# An antibody Fv against a bacterial polymerase beta nucleotidyltransferase domain-containing protein

Our target is a bacterial polymerase beta nucleotidyltransferase domain-containing protein: MNLQQVDSILSKELTKANLKEYIVEQLSQEPEVEKVIIFGSFLKSNTPNDIDIAIFQNSCQTYLALALKYRKLLRPLYSFFPIDVIPLRLDAQGSFINEIKAGEVIYEK

Our starting Fv, with each chain numbered sequentially, is: VH: QITLKESGPTLVKPTQTLTLTCTFSGFSSDSFIGVDSWIRQPPGKALEWLASISAFEIKSYNPSLKSRLTVTKDTSKNQVVLTMTNMDPVDTATYYCARKDGINKFYWGQGTLVTVSS VL: DIQMTQSPSSLSTSVGDRVTITCRASQDTLDDLAWYQQKPGKAPKLLIYDVTTLQSGVASRFSGSGSGTDFTFTISSLQPEDVATYFCQQHLGMLITFGQGTKLEIK

A model of the two together, with the target as the first chain:
């Protein structure tokens, strides 16, 4: 794992905005990624439990393969935060998807 | 140069609540990425992680002990506090605080032995 | 709930010998895996982090390898001062798990 990514986080005062910017930098480079949404307690609570990241994408890869890829891209954050990455197809539907779509869009191609 | 020091009672009776404080010096913990953890080690046994706290008040607990643990952080005092309820003689251990920062520096306190007996 | 299984639990060998200790994780660790040395009455001392990276000031006879779930710690030539307990640690999602330790002794 490349330690330079952890060093770049340290070069800035840690804020939710700087953290979101870092997440976008890592994920937006992947060609299949269309939209990234942060949702759940991180947005709504002064004492969040975790950081939930939904990644809308258009590849043919399996859920597990994509989840593993995106977790590896965000690996430098995993020591410091419980992070849950959720790769989704663009046509995903359901009550859970409705909760996600109420979140904060941090990247859209 | 960061140092960590655990403080609190060294003797606790069964059923009492243990409160331990980790005090940091040489660093302000409110401006930089890091995770602060409490870890214990019963005499002659393996290390057991108890709880962690990071930025934005995000907390994590050992699932087997979660109902007994609370971790909090007071950045104005550079302190992280662990509370553990309903102590039992099996909880006798050396309790450590530790920190991992974003530049891969790892810090451990010297540890404090807490004995639980009647 | 990642579990770390470390082997062997104890090892007795001679000065100059190669020492190998293994850890296996129940789930992928994203290679956030560290190795510690602990002597009696002392706090643990970090030797290796991120599987292979030596902590500053740590002797080059110590090394680590592996990925995913299977990890190895090696002392290339055992020295008398290396008598200690060694253990692995994973750190994923602010969840920390330690191996049960390997007590290393000299014959």
């Amino acid at each position: 794992m490349n330690l330079q990514q952890v060093d770049s986080i340290l070069s800035k005062e840690l804020t939710k905005a700087n953290l979101k910017e870092y997440i976008v930098e890592q994920l937006s480079q992947e060609p299949e990624v269309e939209k990234v949404i942060i949702f759940g307690s991180f947005l709504k609570s002064n004492t969040p439990n975790d950081i939930d990241i939904a990644i809308f994408q258009n590849s043919c890869q399996t859920y597990l393969a994509l989840a593993l890829k995106y977790r590896k891209l965000l690996r430098p954050l995993y020591s410091f935060f419980p992070i849950d990455v959720i790769p989704l197809r663009l046509d995903a539907q359901g009550s859970f998807i409705n909760e996600i779509k109420a979140g904060e869009v941090i990247y859209e191609k | 140069q960061i140092t960590l020091k655990e403080s609190g009672p060294t003797l606790v009776k069964p059923t009492q609540t243990l409160t331990l404080t980790c005090t940091f010096s040489g660093f302000s913990s409110d401006s930089f990425i890091g995770v602060d953890s409490w870890i214990r080690q019963p005499p002659g046994k393996a290390l057991e992680w108890l709880a962690s706290i990071s930025a934005f008040e995000i907390k994590s607990y050992n699932p087997s002990l979660k109902s007994r643990l609370t971790v909090t952080k007071d950045t104005s005092k550079n302190q992280v506090v662990l509370t553990m309820t309903n102590m039992d003689p099996v909880d006798t251990a050396t309790y450590y605080c530790a920190r991992k920062d974003g530049i891969n520096k790892f810090y451990w306190g010297q540890g404090t032995l807490v004995t639980v007996s009647s | 709930d990642i579990q770390m299984t470390q082997s062997p639990s104890s090892l007795s060998t001679s000065v100059g010998d190669r020492v190998t200790i293994t850890c296996r994780a129940s789930q992928d660790t994203l290679d956030d895996l560290a190795w510690y040395q602990q002597k009696p009455g002392k706090a643990p001392k970090l030797l290796i982090y991120d599987v292979t990276t030596l902590q500053s000031g740590v002797a080059s006879r110590f090394s680590g390898s592996g990925s995913g779930t299977d990890f190895t710690f090696t002392i290339s030539s055992l020295q008398p001062e290396d008598v200690a307990t060694y253990f692995c640690q994973q750190h994923l999602g602010m969840l920390i798990t330690f191996g049960q330790g390997t007590k290393l002794e000299i014959k």

Every structure and every change in binding here comes from a computer prediction of the interface, and none has been measured.

## The first loops of the light and heavy chains

Let's begin with light D32S, which is expected to be a weaker binder than the starting design. The aspartate, in CDR-L1, makes a hydrogen bond to target S79. The shorter serine only brushes target R75 and S79, and light H91 also loses its hydrogen bond to the S79 backbone. Serine probably lacks the reach to engage this patch. The starting design remains our best so far, which I'll call the incumbent.

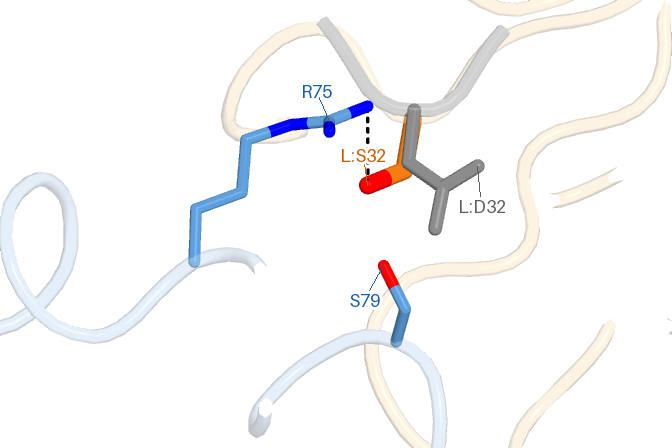
Light D32S beside target R75 and S79, with the old side chain in gray, the new one in orange and the target's residues in blue. Dashes in these pictures mark polar contacts in a single prediction; some don't hold up in repeat predictions, and the text doesn't count them.

Over in CDR-H1 we have heavy G34R, and computed binding goes down. The glycine makes only glancing contact with target F80, and arginine, for all its length, does no more. Meanwhile its neighbor, heavy I33, comes away from target F81. My reading is that the large, charged side chain disturbs the loop's packing and offers nothing in return, so we keep the glycine.

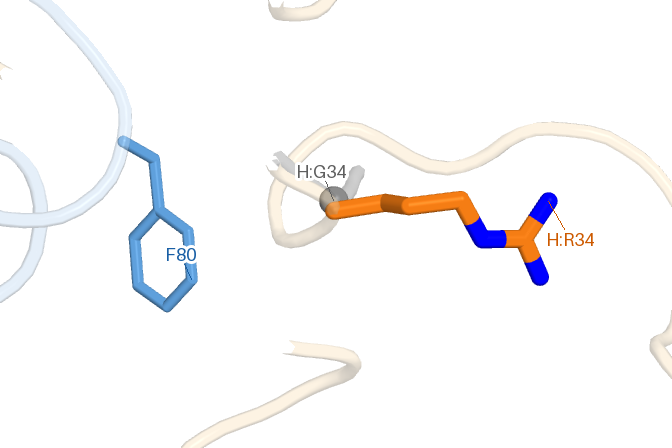
Heavy G34R, shown with target F80.

## Heavy CDR2 and the surface around target F42

The next trial, heavy F56L, is predicted to destabilize the complex severely. In the incumbent, this CDR-H2 phenylalanine lies against target L14, T15, K16, F42 and F81. With leucine, the prediction cannot place the antibody reliably, so I have no new contacts to describe. Leucine is still hydrophobic, which suggests that greasiness alone is not enough: it may take a broad, flat ring to span this surface.

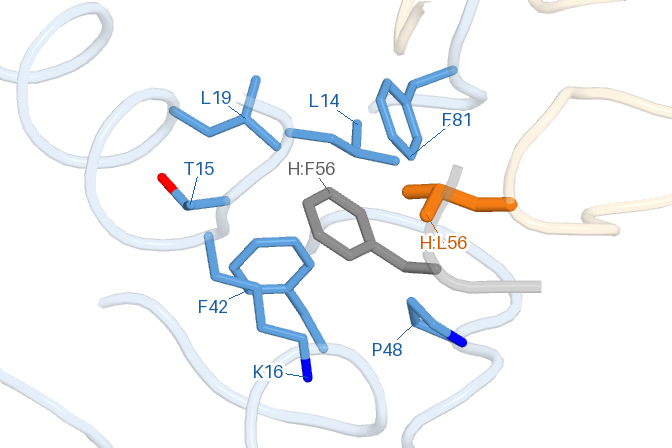
Heavy F56L among target L14, T15, K16, F42 and F81.

## The loops facing target R75 to F80

With light L30D, computed binding falls sharply. The leucine rests against target R71, R75 and Y78, and its backbone hydrogen-bonds to R75. You might think an aspartate would suit those arginines, yet the variant has no dependable bound arrangement. Remember that an arginine has a hydrocarbon stalk as well as a charged tip. Leucine plausibly covers such nonpolar surface, along with the tyrosine ring, in a way a small carboxylate cannot.

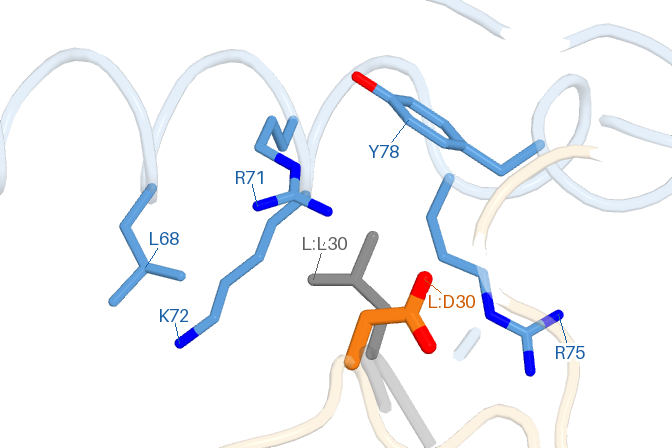
Light D30 from the L30D variant, laid onto the earlier design's pose near target R71, R75 and Y78.

One position along, light D31P is expected to be a much weaker binder. The aspartate's hydrogen bond to target R75 comes from its backbone, so the side chain might seem dispensable. But proline alters the backbone too, removing the amide hydrogen and restricting the shapes a loop can take. That could be the problem, although the variant's structure is too uncertain to tell us.

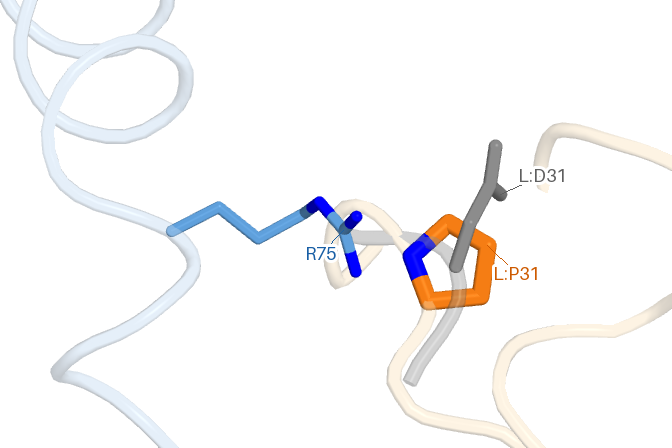
Light D31P next to target R75.

Now take heavy D101V, in CDR-H3, where computed binding drops steeply. The aspartate merely grazes target F80, and the valine variant cannot be positioned with any confidence. The contacts don't explain a loss this large. Perhaps the aspartate helps the loop hold its shape. Our incumbent is still the starting design.

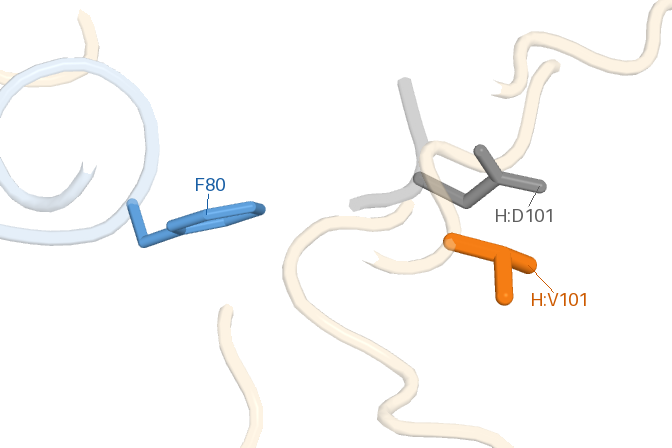
Heavy D101V, with target F80 drawn alongside.

## Heavy CDR1 along target L10 to L14

Heavy I33L is predicted to stabilize the complex. The isoleucine sits in a hydrophobic cluster of target L10, L14, F80 and F81. Leucine keeps L14, F80 and F81 and gives up L10, so no added contact accounts for the gain. These side chains are isomers, and moving the branch farther from the backbone may simply give an easier fit. We carry heavy I33L forward in a new incumbent.

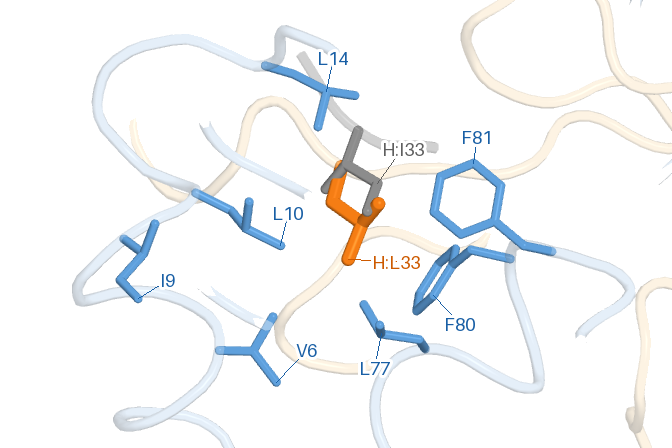
Heavy I33L amid target L10, L14, F80 and F81.

Next door is heavy F32W, which lowers computed binding relative to that incumbent. Phenylalanine lies along target S11 and K12. Tryptophan loses that packing and just skims target L14, while heavy E57 parts from target T47. The larger ring apparently cannot settle where the smaller one does, and the phenylalanine stays.

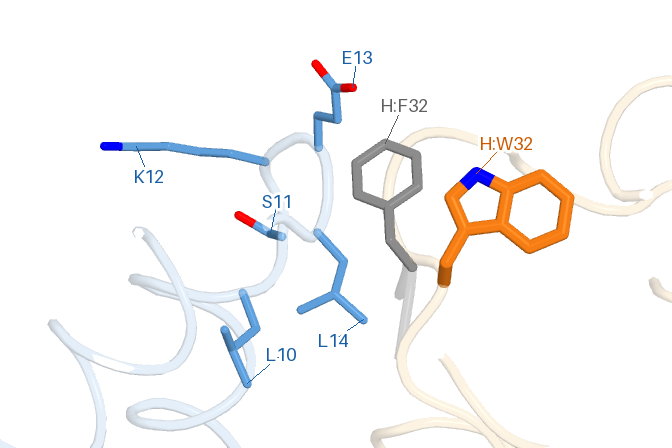
Heavy F32W along target L10, S11, K12, E13 and L14.

## Light CDR1 at target S79

We return to the light chain for D32Q, and it is expected to be a weaker binder. Glutamine makes a hydrogen bond to target S79, just as aspartate does, so the contacts leave the difference unexplained. What we can say is that preserving this bond does not guarantee the same computed binding. The incumbent is unchanged.

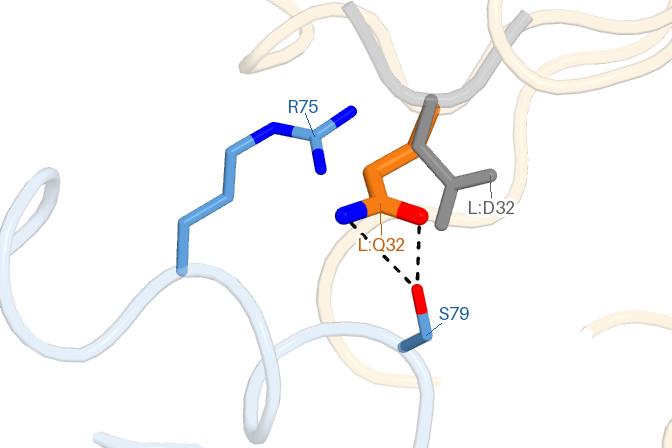
Light D32Q near target R75 and S79.

## Heavy CDR2 against target P48 and F81

Heavy I58W is predicted to destabilize the complex greatly. The isoleucine nestles against target P48, F81 and P82, and with tryptophan no trustworthy complex emerges. Aromatic rings often stack well on prolines, but they need room to do so. I would infer that this spot suits a compact hydrophobic side chain and is too tight for an indole.

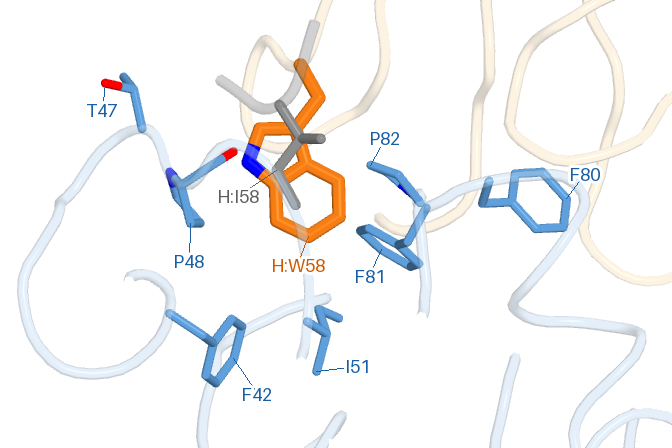
Heavy I58W with target P48, I51, F81 and P82.

Heavy F56L now comes up again, this time on top of heavy I33L, and computed binding goes far down. The ring here touches target P48 as well as L14, T15, K16, F42 and F81. Once more the leucine variant has no reliable placement. Seeing the same result in both backgrounds strengthens the case that the ring matters.

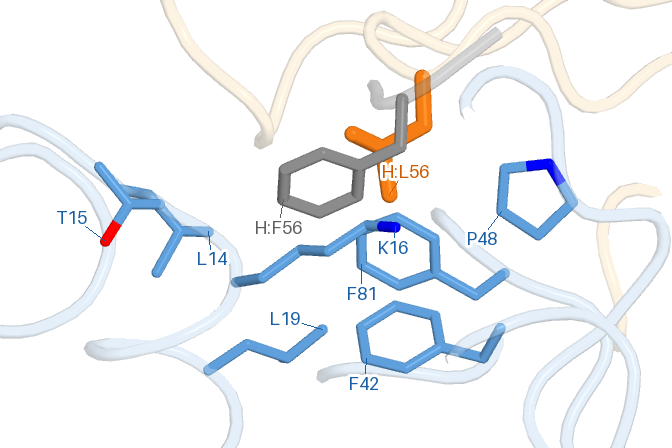
Heavy F56L surrounded by target L14, T15, K16, F42, P48 and F81.

At the same position, heavy F56N is expected to be a far weaker binder. Its bound structure is also too doubtful to read. Asparagine is small and polar, so it presumably covers little of the surface that phenylalanine does, and it is costly to bury without hydrogen-bond partners. Neither an aliphatic nor a polar replacement stands in for the ring, and we keep heavy F56.

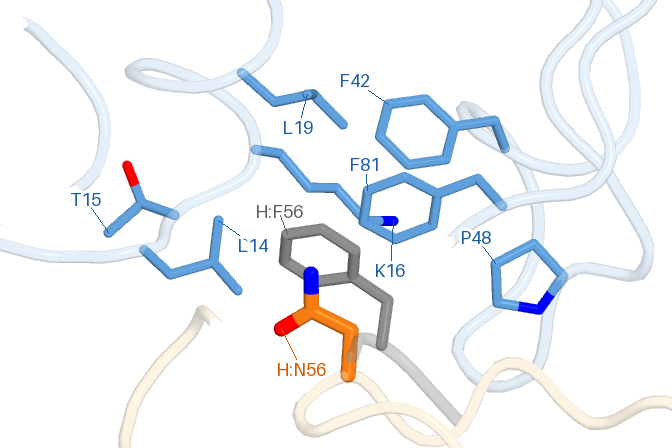
The heavy F56N variant laid onto the earlier design's pose, with target L14, K16, F42, P48 and F81.

## Light CDR1 and the third loops around target Y78 to P82

Our next mutation is light D32L, and computed binding goes up. In place of the aspartate's hydrogen bond to target S79, leucine packs against target R75, Y78 and S79. The surroundings adjust: heavy K100 loses its hydrogen bond to that serine, and light H91 switches from the serine's backbone to its side chain.

Compare the replacements at light position 32. Serine and glutamine, both polar, lower computed binding, while leucine raises it. That suggests nonpolar coverage is worth more here than a hydrogen bond. Light D32L joins heavy I33L in the incumbent.

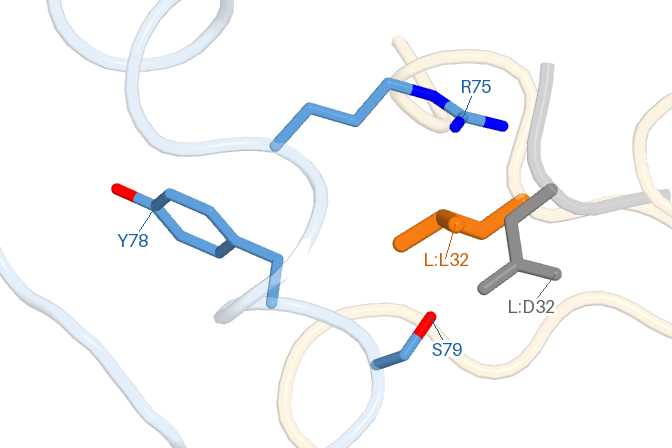
Light D32L beside target R75, Y78 and S79.

In CDR-L3, light M94R is predicted to destabilize the complex badly. Methionine lies across target F80, F81 and P82. Arginine keeps P82 and forms salt bridges with target D50 and D84, but it leaves the phenylalanines. The contact of heavy E57 with target T47 goes too, as does the hydrogen bond from light H91 to target S79. Salt bridges look attractive, but they compete with water, and here they seem not to repay what is lost.

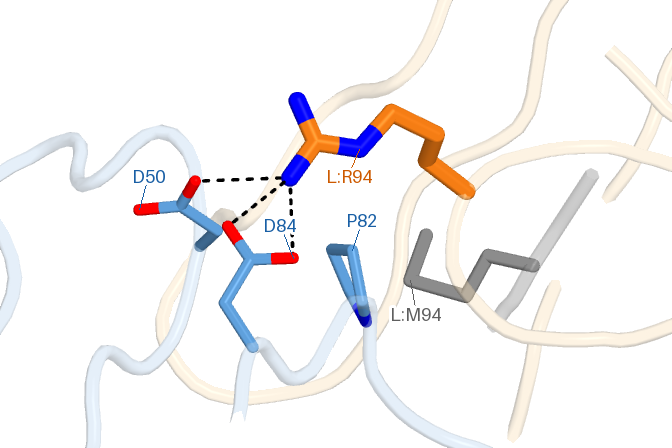
Light M94R with target D50, P82 and D84, the old binder laid onto the new pose.

Across in CDR-H3, heavy G102F is expected to be a weaker binder than the incumbent. Glycine hardly reaches target F80, whereas phenylalanine presses against target D7. Heavy K100 and N104 gain hydrogen bonds to target S79, while light H91 loses both its hydrogen bond and its packing there. A carboxylate is a poor partner for a nonpolar ring, and the exchange around the serine may also be unfavorable. We keep the glycine.

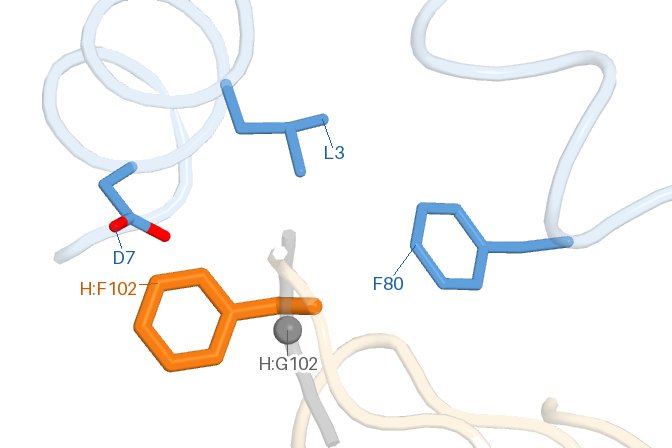
Heavy G102F near target L3, D7 and F80.

Back in CDR-L3, light G93N is predicted to stabilize the complex. Glycine makes a backbone-to-backbone hydrogen bond with target Y78. Asparagine preserves it, adds packing against target Y78 and P82, and hydrogen-bonds to the backbone of target I83, in a strand. Heavy I58 slips off target I51, and light L32 off target S79, but the additions evidently outweigh those losses. An amide is well suited to pairing with an available backbone group. This mutation goes into the incumbent.

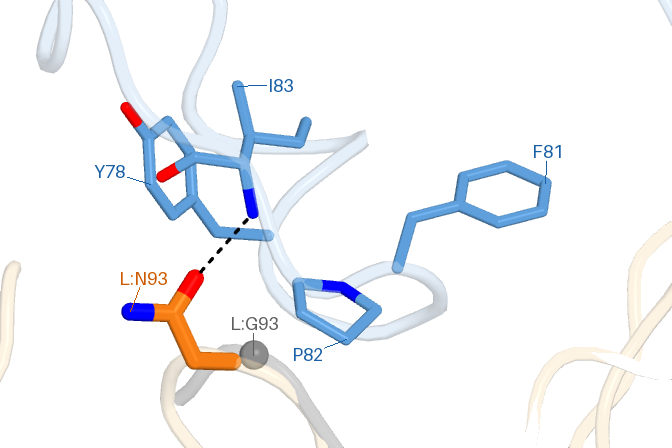
Light G93N with target Y78, F81, P82 and I83.

With that asparagine beside it, light M94R gets another trial, and computed binding plunges. This time arginine stays on target F80, F81 and P82, just as methionine does, and even adds a hydrogen bond to the backbone of target S79. Lost contacts therefore cannot explain both arginine trials. A likelier common cause is that this hydrophobic patch suits a neutral side chain: a charged one must either turn away or shed water to stay.

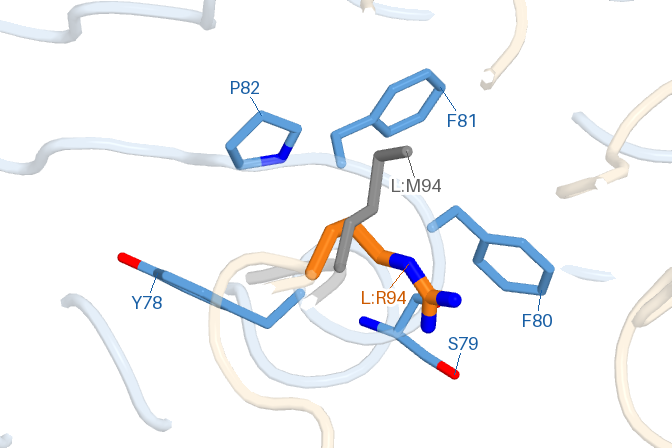
Light M94R alongside target Y78, S79, F80, F81 and P82.

Heavy G102L is expected to be a much weaker binder. Where glycine only skims target D7 and F80, leucine settles onto F80. However, heavy K100 loses its own packing on F80, and heavy L33 leaves target F81. As with phenylalanine, heavy K100 and N104 gain hydrogen bonds to target S79 while light H91 loses its bond. That repeated pattern suggests that a bulky side chain here pushes its neighbors into a less favorable arrangement, so the glycine stays.

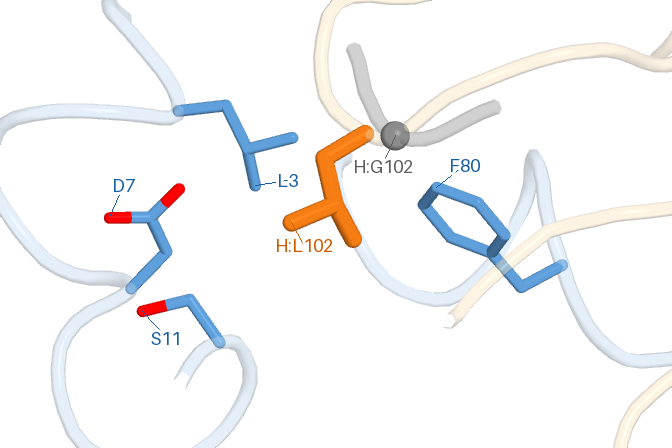
Heavy G102L with target L3, D7, S11 and F80.

## The interface as a whole

The best design overall carries heavy I33L and light D32L/G93N. It is expected to be a far stronger binder than the starting Fv, and its interface is predicted with confidence.

Here is its sequence: VH: QITLKESGPTLVKPTQTLTLTCTFSGFSSDSFLGVDSWIRQPPGKALEWLASISAFEIKSYNPSLKSRLTVTKDTSKNQVVLTMTNMDPVDTATYYCARKDGINKFYWGQGTLVTVSS VL: DIQMTQSPSSLSTSVGDRVTITCRASQDTLDLLAWYQQKPGKAPKLLIYDVTTLQSGVASRFSGSGSGTDFTFTISSLQPEDVATYFCQQHLNMLITFGQGTKLEIK

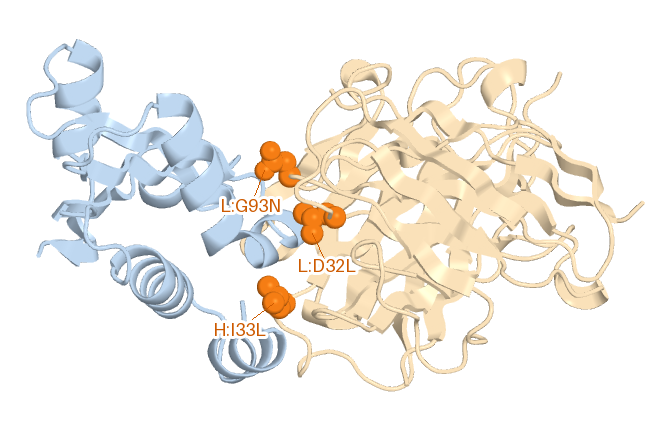
The whole final complex, with the target in pale blue, the binder in pale orange and the side chains of heavy I33L and light D32L/G93N as orange spheres.

So what does this target want? Above all, the predictions favor well-fitted hydrophobic side chains around target F80, F81 and P82. That means leucine at heavy 33, a compact isoleucine at heavy 58, an uncharged methionine at light 94, and the phenylalanine ring at heavy 56, which reaches across to target L14 and F42. Along target R75 and Y78, they favor leucines at light 30 and 32.

Polar contacts frame this packing in the model. Asparagine at light 93 bonds to the backbone of target Y78 and I83, and the backbone of light 30 and 31 holds target R75. Heavy S54 bonds to the target F80 backbone, light H91 bonds to target S79, and light D50 pairs with target R75, although no trial mutates these three binder residues.

The predictions disfavor smaller residues at heavy 56, tryptophan at heavy 32 or 58, and bulky replacements for the glycines at heavy 34 and 102. They also go against aspartate at light 30, proline at light 31, serine or glutamine at light 32, and valine at heavy 101. And they favor keeping arginine out of light 94, even when it brings new salt bridges or a hydrogen bond.